User: The target is the SoxS protein from Paracoccus, and the binder is a minibinder of 65 residues, built from three helices.
Target sequence, possibly one domain of the protein: MGAAAVMLPLGVRAAPPSGWRLMMVESPACHHCRAWHAQIGPGYAASAAGRAAPILHVDVDGPYPDGLALARRPWITPTFVLLSDGSEAGRIEGYVGQRYFYPVLEEMMRGAGLTLGA
Starting binder: MFEKVEAYAERLFEQGRPQAAWVVLQAYQFAAEINGVDFDDDDDVEAIIDEALRDYRRYRGDDDD

Backbone model:
């Protein structure tokens, strides 16, 4: 519940993301980020994980969405932060290939209490 | 050298340890690509992985033994 309810027309910006989101912290110069975009990106939204936690792309140098509660500043790209109403519920650092991405992501999601759909 | 590390990570994955496999591969990629470490192809793979993991934890700020 936000304290700024009386400023609703001006409060359209900067609300923390609601629900489950996967924040991908990335950089244009990052070839592992490009590998993710080539290998995972096209299918992510339709995947069980992507339906449960829609992707949110953020440049490592900012700006970051307001109101986030992160355990620590991302320092390597890509970094995938699982967000629950803007609060970090887990993270995956780096990208090591298509084979490993969903098994690791889904294990993290289950550990955080996220229910994956059938 | 990457092939040896990838095989090790694949074994971890097949044992039902995908997170461990990921950390091994990420630590190796970081050491080789960012720090420019030139691992000797004759070194034992476990020693290479241990070195890469120690290096990665140091850069992340996890200063545990």
């Amino acid at each position: 519940m936000g304290a700024a309810a009386v400023m609703l027309p001006l409060g359209v910006r900067a609300a923390p993301p609601s629900g489950w989101r996967l924040m991908m912290v990335e950089s244009p110069a990052c070839h592992h980020c490009r590998a993710w975009h080539a290998q995972i990106g096209p299918g992510y939204a339709a995947s069980a994980a992507g339906r449960a936690a829609p992707i949110l792309h953020v440049d490592v140098d900012g700006p970051y969405p307001d109101g986030l509660a992160l355990a620590r500043r991302p320092w390597i790209t890509p970094t995938f932060v699982l967000l629950s109403d803007g609060s970090e519920a887990g993270r995956i650092e780096g990208y090591v290939g298509q084979r490993y991405f969903y098994p690791v992501l889904e294990e993290m999601m289950r550990g955080a209490g996220l229910t994956l759909g059938a | 050298m990457f092939e040896k590390v990838e095989a090790y990570a694949e074994r971890l994955f097949e044992q039902g340890r995908p997170q461990a496999a990921w950390v091994v591969l990420q630590a190796y990629q970081f050491a080789a690509e960012i720090n420019g470490v030139d691992f000797d192809d004759d070194d034992d793979v476990e020693a290479i992985i241990d070195e890469a993991l120690r290096d990665y934890r140091r850069y992340r700020g996890d200063d545990d033994d």
What is this target, and where does the binder sit on it?

Reply: SoxS is a thioredoxin-like protein associated with bacterial sulfur oxidation. Everything said here about structure or binding is a model's prediction; none of it is an experimental result.

The site combines a greasy patch with charged edges. On the target, Tyr100, Phe101, Pro103 and Val104 lie in helices, Ile92 is in a strand, and Trp75, Ile76, Tyr95 and Val96 are in loops. Around them are the target's Arg72, Arg99, Glu93, Glu107 and His32.

In the starting design, binder helix 2 does most of the work. Its Trp22 is buried among Ile92, Gly94, Tyr95, Val96, Tyr100, Phe101 and Val104, and its side chain hydrogen-bonds to the backbone of Glu93. Helix 1 brings Phe13 to Arg99, Tyr100 and Pro103, while Glu10 forms a salt bridge with Arg99. Helix 3 lays Tyr56, Tyr59 and Arg60 against Trp75. This design is the first incumbent, and each variant is compared with the incumbent of its moment.

User: Start with Leu25→Gln. What does that position do?

Reply: Leu25 sits in binder helix 2, against the target's Val96 and Tyr100. With Gln there, predicted affinity is much lower, so the incumbent stays. The model no longer settles on a reliable placement for this residue. A likely reason is polarity: Gln brings an amide to a spot where Leu offered a purely nonpolar side chain.

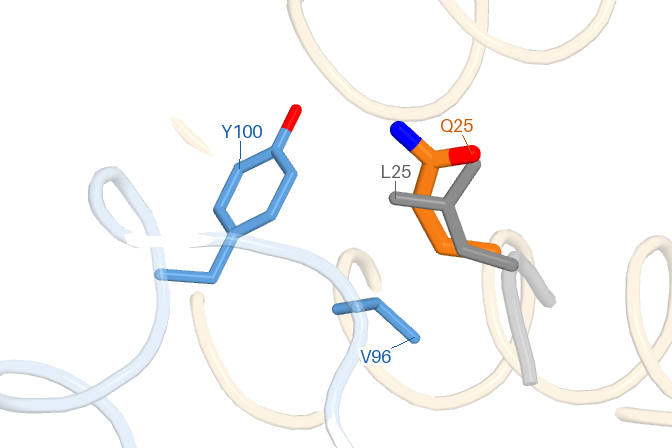
Close-up of Leu25→Gln, with the old side chain in gray, the new one in orange and the target's Val96 and Tyr100 in blue. The close-ups each come from a single predicted structure, whose polar contacts are dashed; the description keeps to bonds found in a majority of the models.

User: Next, Phe13→Leu + Gln26→Glu, on the same incumbent.

Reply: Phe13, in helix 1, contacts the target's Arg99, Tyr100 and Pro103. Gln26, in helix 2, lies against Glu93 and Gly94. Together the replacements are predicted to diminish binding, and the incumbent is kept. Leu13 still reaches Tyr100 and Pro103 but not Arg99, and Glu26 makes only glancing contact around Glu93. Elsewhere, Glu10 loses its hydrogen bond to Tyr100 and Phe30 its contacts with Trp75 and Ile76, while Pro18 gains Val104. An acid near the target's Glu93 plausibly adds repulsion, but this pair can't show which replacement matters more.

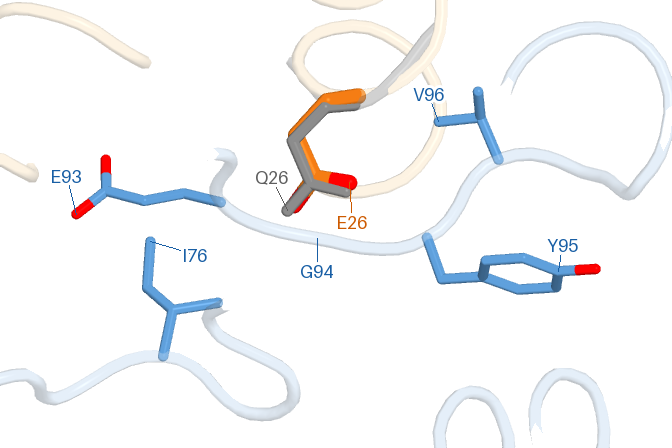
Close-up of Gln26→Glu, with the target's Ile76, Glu93, Gly94, Tyr95 and Val96.

User: What about Gln19→Lys?

Reply: Gln19 is in helix 2 at the rim of the interface, lightly touching the target's Val104 and Glu107. The calculation disfavors Lys here, and the incumbent is unchanged. Lys19 has the same light contacts as before. A positive charge near Glu107 might be expected to help, so the contacts don't explain this result.

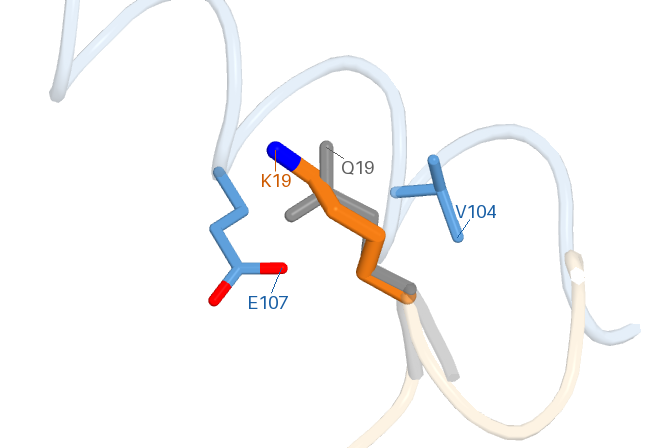
Close-up of Gln19→Lys, with the target's Val104 and Glu107.

User: And Leu25→Val + Gln29→Tyr?

Reply: Both are in helix 2. Leu25 covers Val96 and Tyr100, and the side chain of Gln29 hydrogen-bonds to the backbone of the target's Tyr95. Predicted binding is much weaker with the pair, so neither replacement is carried forward. The model gives no dependable position for either new side chain. Val is smaller than Leu and Tyr much bulkier than Gln, so a poorer fit at one or both positions is a reasonable guess, though the two effects can't be separated.

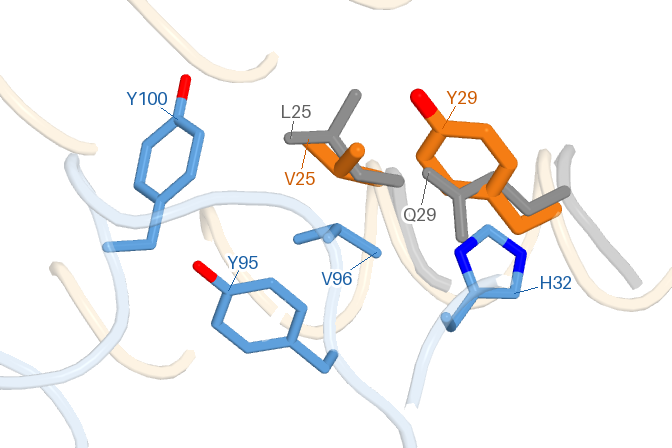
Close-up of Leu25→Val and Gln29→Tyr, with the target's His32, Tyr95, Val96 and Tyr100.

User: Now Tyr59→Phe + Asp65→Gln.

Reply: Tyr59, in helix 3, rests on the target's Trp75. Asp65 is the last residue, in a loop, and has no steady contact with the target. This pair is predicted to boost binding and becomes the new incumbent. Phe59 keeps its place on Trp75, and Gln65 still touches nothing consistently. Losing a hydroxyl may suit the ring's nonpolar neighbor, but the gain belongs to the pair, as neither replacement is tested alone.

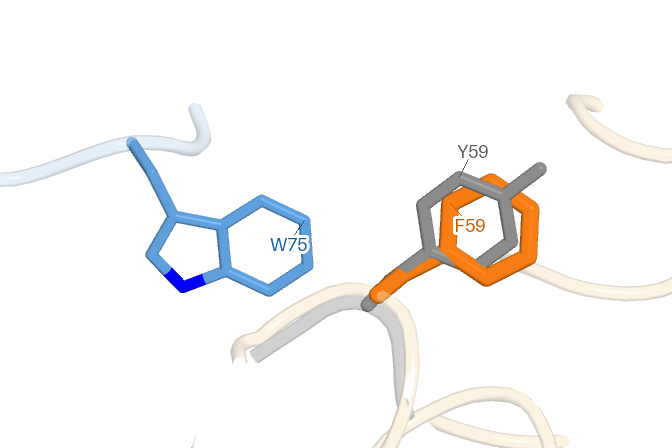
Close-up of Tyr59→Phe, with the target's Trp75.

User: On that new incumbent, try Gln19→Phe.

Reply: In this incumbent, Gln19 rests on the target's Glu107. Predicted affinity is lower with Phe, and the incumbent holds. Phe19 actually touches more, reaching Val104 as well as Glu107. The added contact evidently isn't enough in the calculation, and the contact pattern doesn't say why.

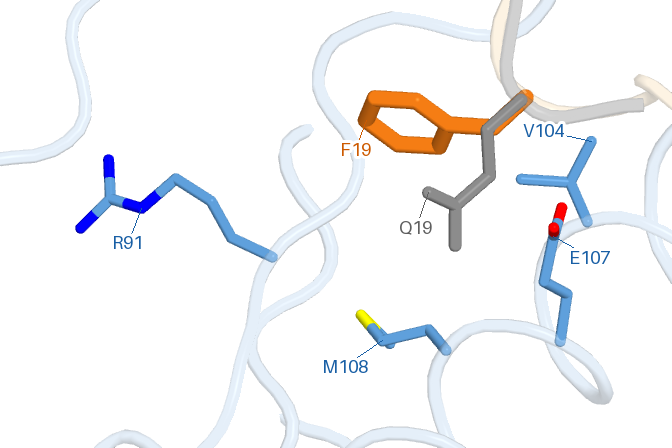
Close-up of Gln19→Phe, with the target's Arg91, Val104, Glu107 and Met108.

User: Then Gln19→Leu + Glu33→Ala?

Reply: Gln19 again lies against Glu107, while Glu33, near the far end of helix 2, hydrogen-bonds to the target's His32. The combination is predicted to be strongly deleterious, so the incumbent remains. Neither new residue gets a trustworthy placement. Ala has no side-chain group to replace the hydrogen bond to His32, which may contribute, but Leu19 changes at the same time and the blame can't be divided.

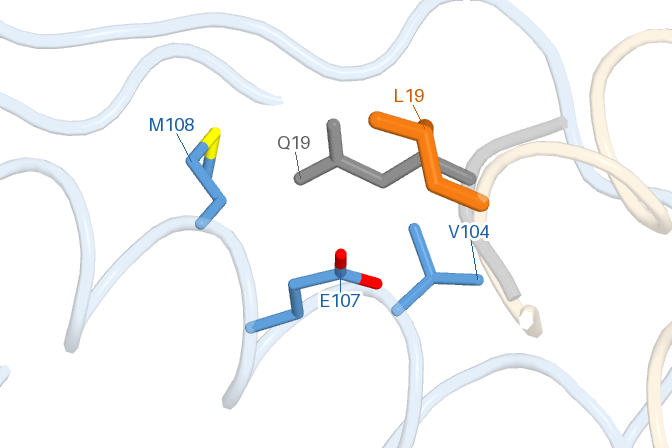
Close-up of Gln19→Leu, with the target's Val104, Glu107 and Met108.

User: How does Phe13→Leu + Gln29→Ile do?

Reply: Phe13 now contacts the target's Tyr100 and Pro103. The side chain of Gln29 hydrogen-bonds both to His32 and to the backbone of Tyr95. With both replaced, predicted binding is far weaker, and the incumbent stays. Leu13 touches Arg99, Tyr100 and Pro103, and Ile29 gains Val96. However, Ile's side chain cannot hydrogen-bond, so both of Gln29's bonds disappear, a probable part of the cost. Glu10 also loses its bond to Tyr100, Gln26 its contact with Gly94, and Phe30 its contact with Ile76.

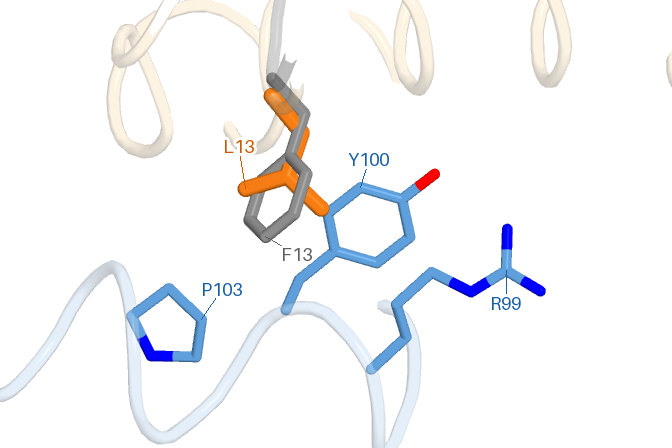
Close-up of Phe13→Leu, with the target's Arg99, Tyr100 and Pro103.

User: Back to position 19, with Gln19→Tyr.

Reply: The residue being replaced is the same Gln against the target's Glu107. Tyr is strongly disfavored by the calculation, leaving the incumbent in place. Tyr19 only grazes Arg91, Val104 and Glu107. Meanwhile Gln26 loses Gly94, Gln29 loses its hydrogen bond to the backbone of Tyr95, and Phe30 loses Ile76. The larger side chain may be hard to fit without disturbing its helix 2 neighbors, though that is only an inference.

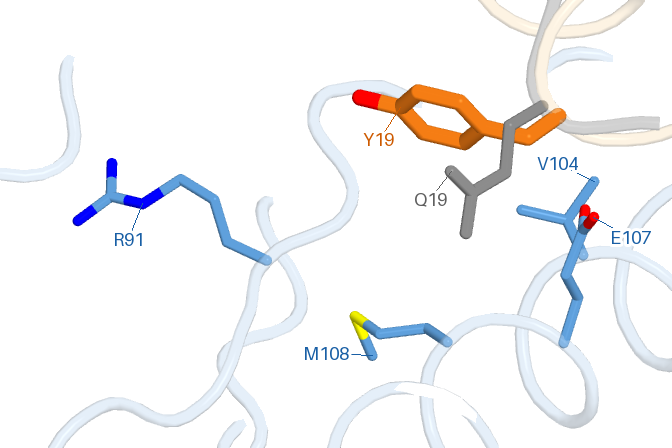
Close-up of Gln19→Tyr, with the target's Arg91, Val104, Glu107 and Met108.

User: What does Phe13→Leu do by itself?

Reply: This variant isolates the helix 1 position, where Phe13 meets Tyr100 and Pro103. Leu alone makes predicted affinity much lower, and the incumbent is retained. Leu13 touches Arg99, Tyr100 and Pro103, so the number of neighbors is not the problem. What it lacks is an aromatic ring to set beside Tyr100, a plausible reason for the drop. Glu10's hydrogen bond to Tyr100, Gln26's contact with Gly94 and Gln29's bond to the backbone of Tyr95 are lost too.

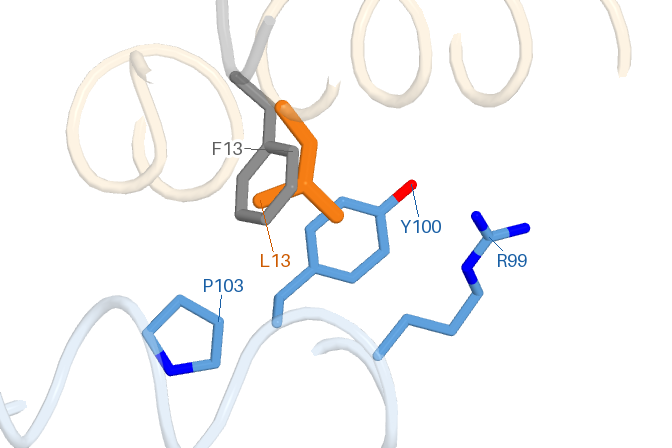
Close-up of Phe13→Leu as a single replacement, with the target's Arg99, Tyr100 and Pro103.

User: Now a residue away from the interface: Asp41→Glu.

Reply: Asp41 is in the acidic loop between helices 2 and 3, with no steady contact to the target. Glu is predicted to be beneficial, so this variant becomes the incumbent, keeping Phe59 and Gln65. Glu41 doesn't contact the target either. The charge is unchanged and the side chain is slightly longer, but nothing at the interface explains the gain.

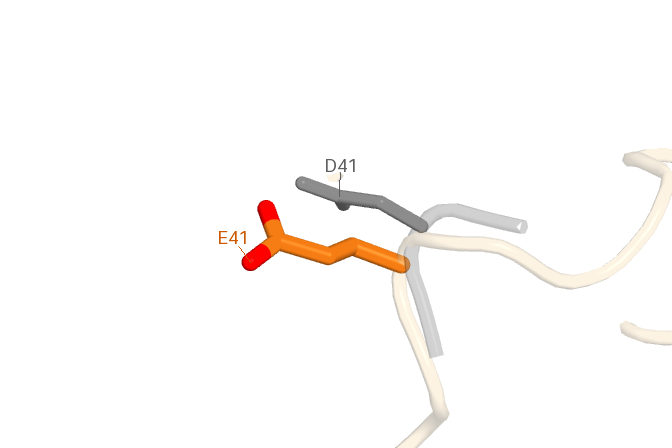
Close-up of Asp41→Glu, where no target residue is close enough to be drawn.

User: With that incumbent, consider Phe13→Trp.

Reply: Phe13 is still against the target's Tyr100 and Pro103. Trp is predicted to diminish binding, and the incumbent is unchanged. Trp13 keeps the same two contacts, while in helix 3 Asp62 loses its salt bridge with the target's Arg72. Trp is aromatic but larger than Phe, so size may count here as well as aromaticity.

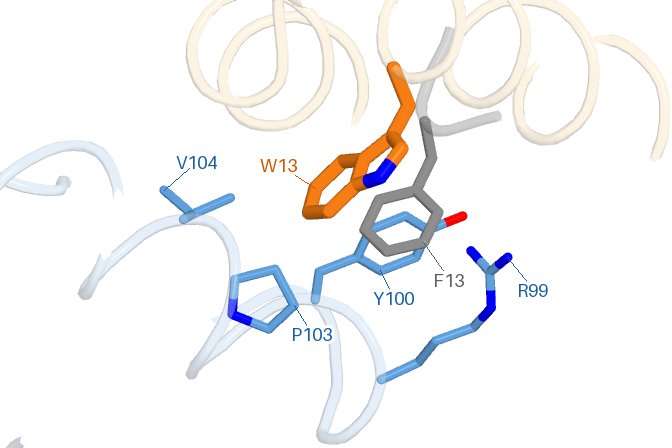
Close-up of Phe13→Trp, with the target's Arg99, Tyr100, Pro103 and Val104.

User: And Phe30→Tyr + Tyr56→Met?

Reply: Phe30, in helix 2, covers Trp75 and Ile76. Tyr56, in helix 3, lies on Trp75 and hydrogen-bonds to the target's Glu93. The calculation strongly disfavors the pair, and the incumbent stands. Tyr30 keeps both of its contacts and Met56 stays on Trp75, but Met cannot replace the hydrogen bond to Glu93, a likely weakness. Ala21 gains Tyr100, while Gln26 loses Gly94 and the backbone of Arg60 loses its hydrogen bond to Arg72. The share due to Tyr30 is unknown.

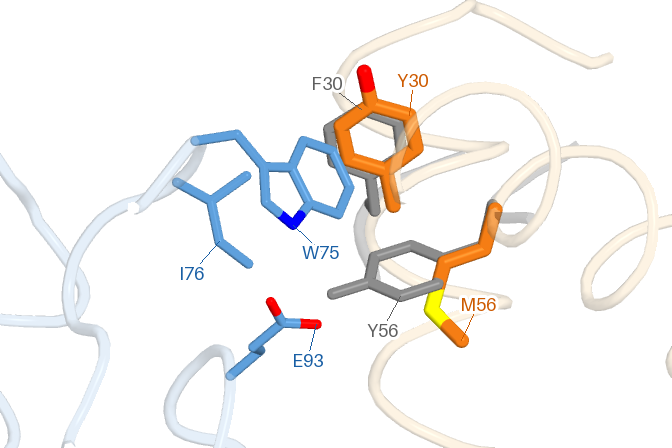
Close-up of Phe30→Tyr and Tyr56→Met, with the target's Trp75, Ile76 and Glu93.

User: Next is Glu6→Met + Gln26→Asn.

Reply: Glu6, in helix 1, lightly brushes the target's Tyr100, and Gln26 lies against Glu93 and Gly94. Predicted binding is much weaker, so the incumbent keeps its place. The model places neither new side chain reliably. With no usable contacts and two simultaneous changes, there is no firm basis for blaming Met6 or Asn26.

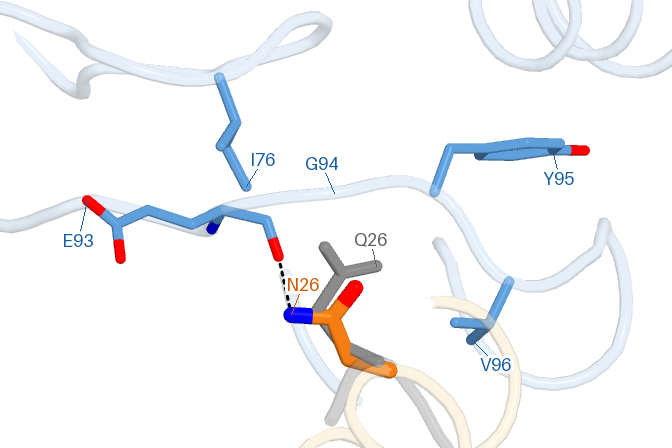
Close-up of Gln26→Asn, with the target's Ile76, Glu93, Gly94, Tyr95 and Val96.

User: What happens at the center with Trp22→Phe?

Reply: Trp22 is the hub of helix 2, with its seven target neighbors and its hydrogen bond to the backbone of Glu93. Predicted affinity is lower with Phe, and the incumbent remains. Phe22 touches Ile92, Glu93, Gly94, Val96 and Val104 but misses Tyr95, Tyr100 and Phe101. It is smaller, and its side chain cannot hydrogen-bond, which together offer a sensible explanation. Ala21 gains Tyr100, but Gln26 loses Gly94 and Tyr56 its hydrogen bond to Glu93.

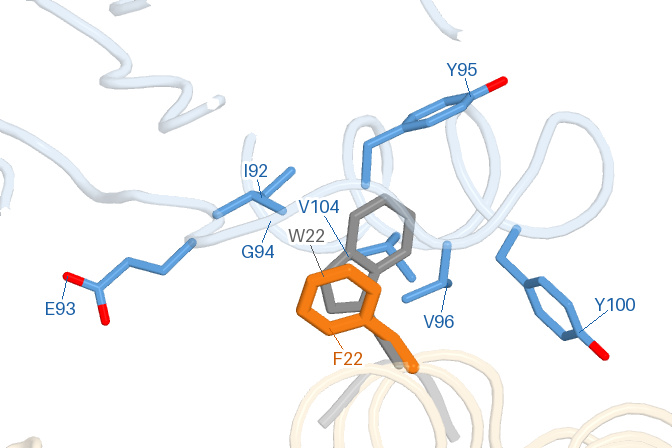
Close-up of Trp22→Phe, with the target's Ile92, Glu93, Gly94, Tyr95, Val96, Tyr100 and Val104.

User: Then Tyr56→Ala + Arg60→Glu, both in helix 3.

Reply: Tyr56 covers Trp75 and hydrogen-bonds to Glu93. Arg60 forms a salt bridge with Glu93, touches Arg72 and Trp75, and hydrogen-bonds to Arg72 through its backbone, despite the like charges of the two arginines. Together the replacements are predicted to be highly deleterious, and the incumbent stays. No reliable placement emerges for either. Ala gives up the aromatic ring, and Glu turns an attraction to the target's Glu93 into a likely repulsion, but their separate costs are unknown.

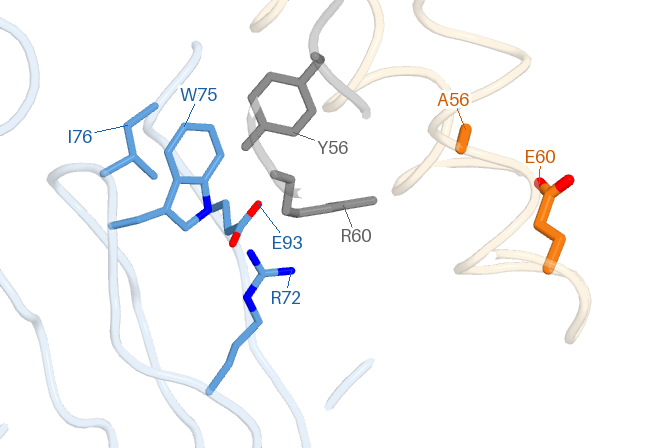
Close-up of Tyr56→Ala and Arg60→Glu, laid onto the incumbent's pose, with the target's Arg72, Trp75, Ile76 and Glu93.

User: Now Gln26→Asn + Asp62→Ser.

Reply: Gln26 lies against Glu93 and Gly94, and Asp62, in helix 3, has a salt bridge with the target's Arg72. This pair is favored by the calculation and becomes the incumbent. Asn26 hydrogen-bonds to the backbone of Glu93, while Ser62 has no steady contact. Ala21 gains Tyr100 and Gln29 gains Val96, though Pro18 loses Glu107. The new hydrogen bond may help offset the lost salt bridge, but the gain can't be assigned to either replacement alone.

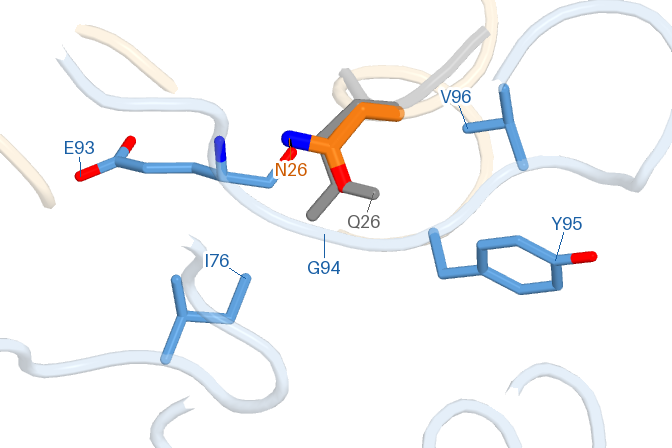
Close-up of Gln26→Asn, with the target's Ile76, Glu93, Gly94, Tyr95 and Val96.

User: Which design is the best overall, and how does it compare with the start?

Reply: It is this last incumbent, carrying Gln26→Asn, Asp41→Glu, Tyr59→Phe, Asp62→Ser and Asp65→Gln. Its predicted binding is far stronger than the starting design's, and the model is confident in the interface. Whether it really binds is unknown.
Final binder: MFEKVEAYAERLFEQGRPQAAWVVLNAYQFAAEINGVDFDEDDDVEAIIDEALRDYRRFRGSDDQ

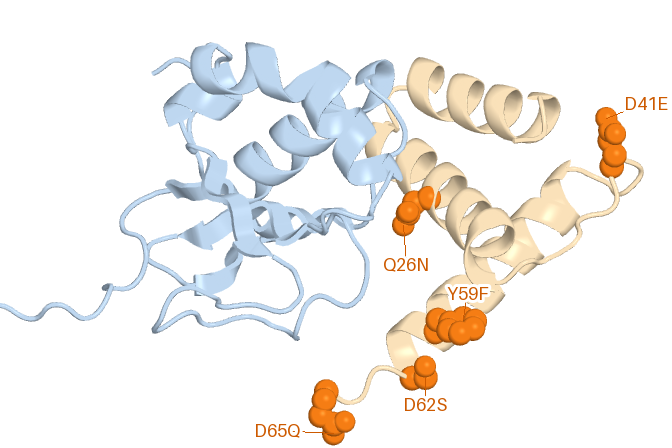
The whole final complex, with the target in pale blue, the binder in pale orange and the side chains that differ from the start as orange spheres.

User: So what does this target want from a binder?

Reply: The predictions favor a large aromatic anchor at the center. Trp22 fills the pocket lined by Ile92, Tyr95, Val96, Tyr100, Phe101 and Val104, and Phe is a weaker substitute. Beside it, position 25 calls for a nonpolar side chain of Leu's size: Gln fares much worse, as does Val, though Val is tested only alongside Tyr29. Position 13 favors Phe, with both Leu and Trp predicted to be worse by themselves.

Trp75 wants aromatic cover, supplied by Phe30, Tyr56 and Phe59. Tyr56 also hydrogen-bonds to Glu93, and both variants that remove it do much worse, each with a second change.

The polar edges call for matched partners: Glu10 for Arg99, Asp63 for Arg72, Glu33 for His32, and Gln29 for His32 and the backbone of Tyr95. Near Glu93, Arg60 and a neutral residue at 26 look preferable to acids, although Glu is tried at each position only in combination. Asn26 appears in one much worse pair and one better one, so its partner matters.

Position 19 is best left as Gln: Lys, Phe and Tyr all lower predicted affinity, as does Leu in combination, and no single chemical rule covers them all. Finally, Asp41→Glu is a reminder that a residue without target contacts can still shift the prediction for reasons the interface doesn't reveal.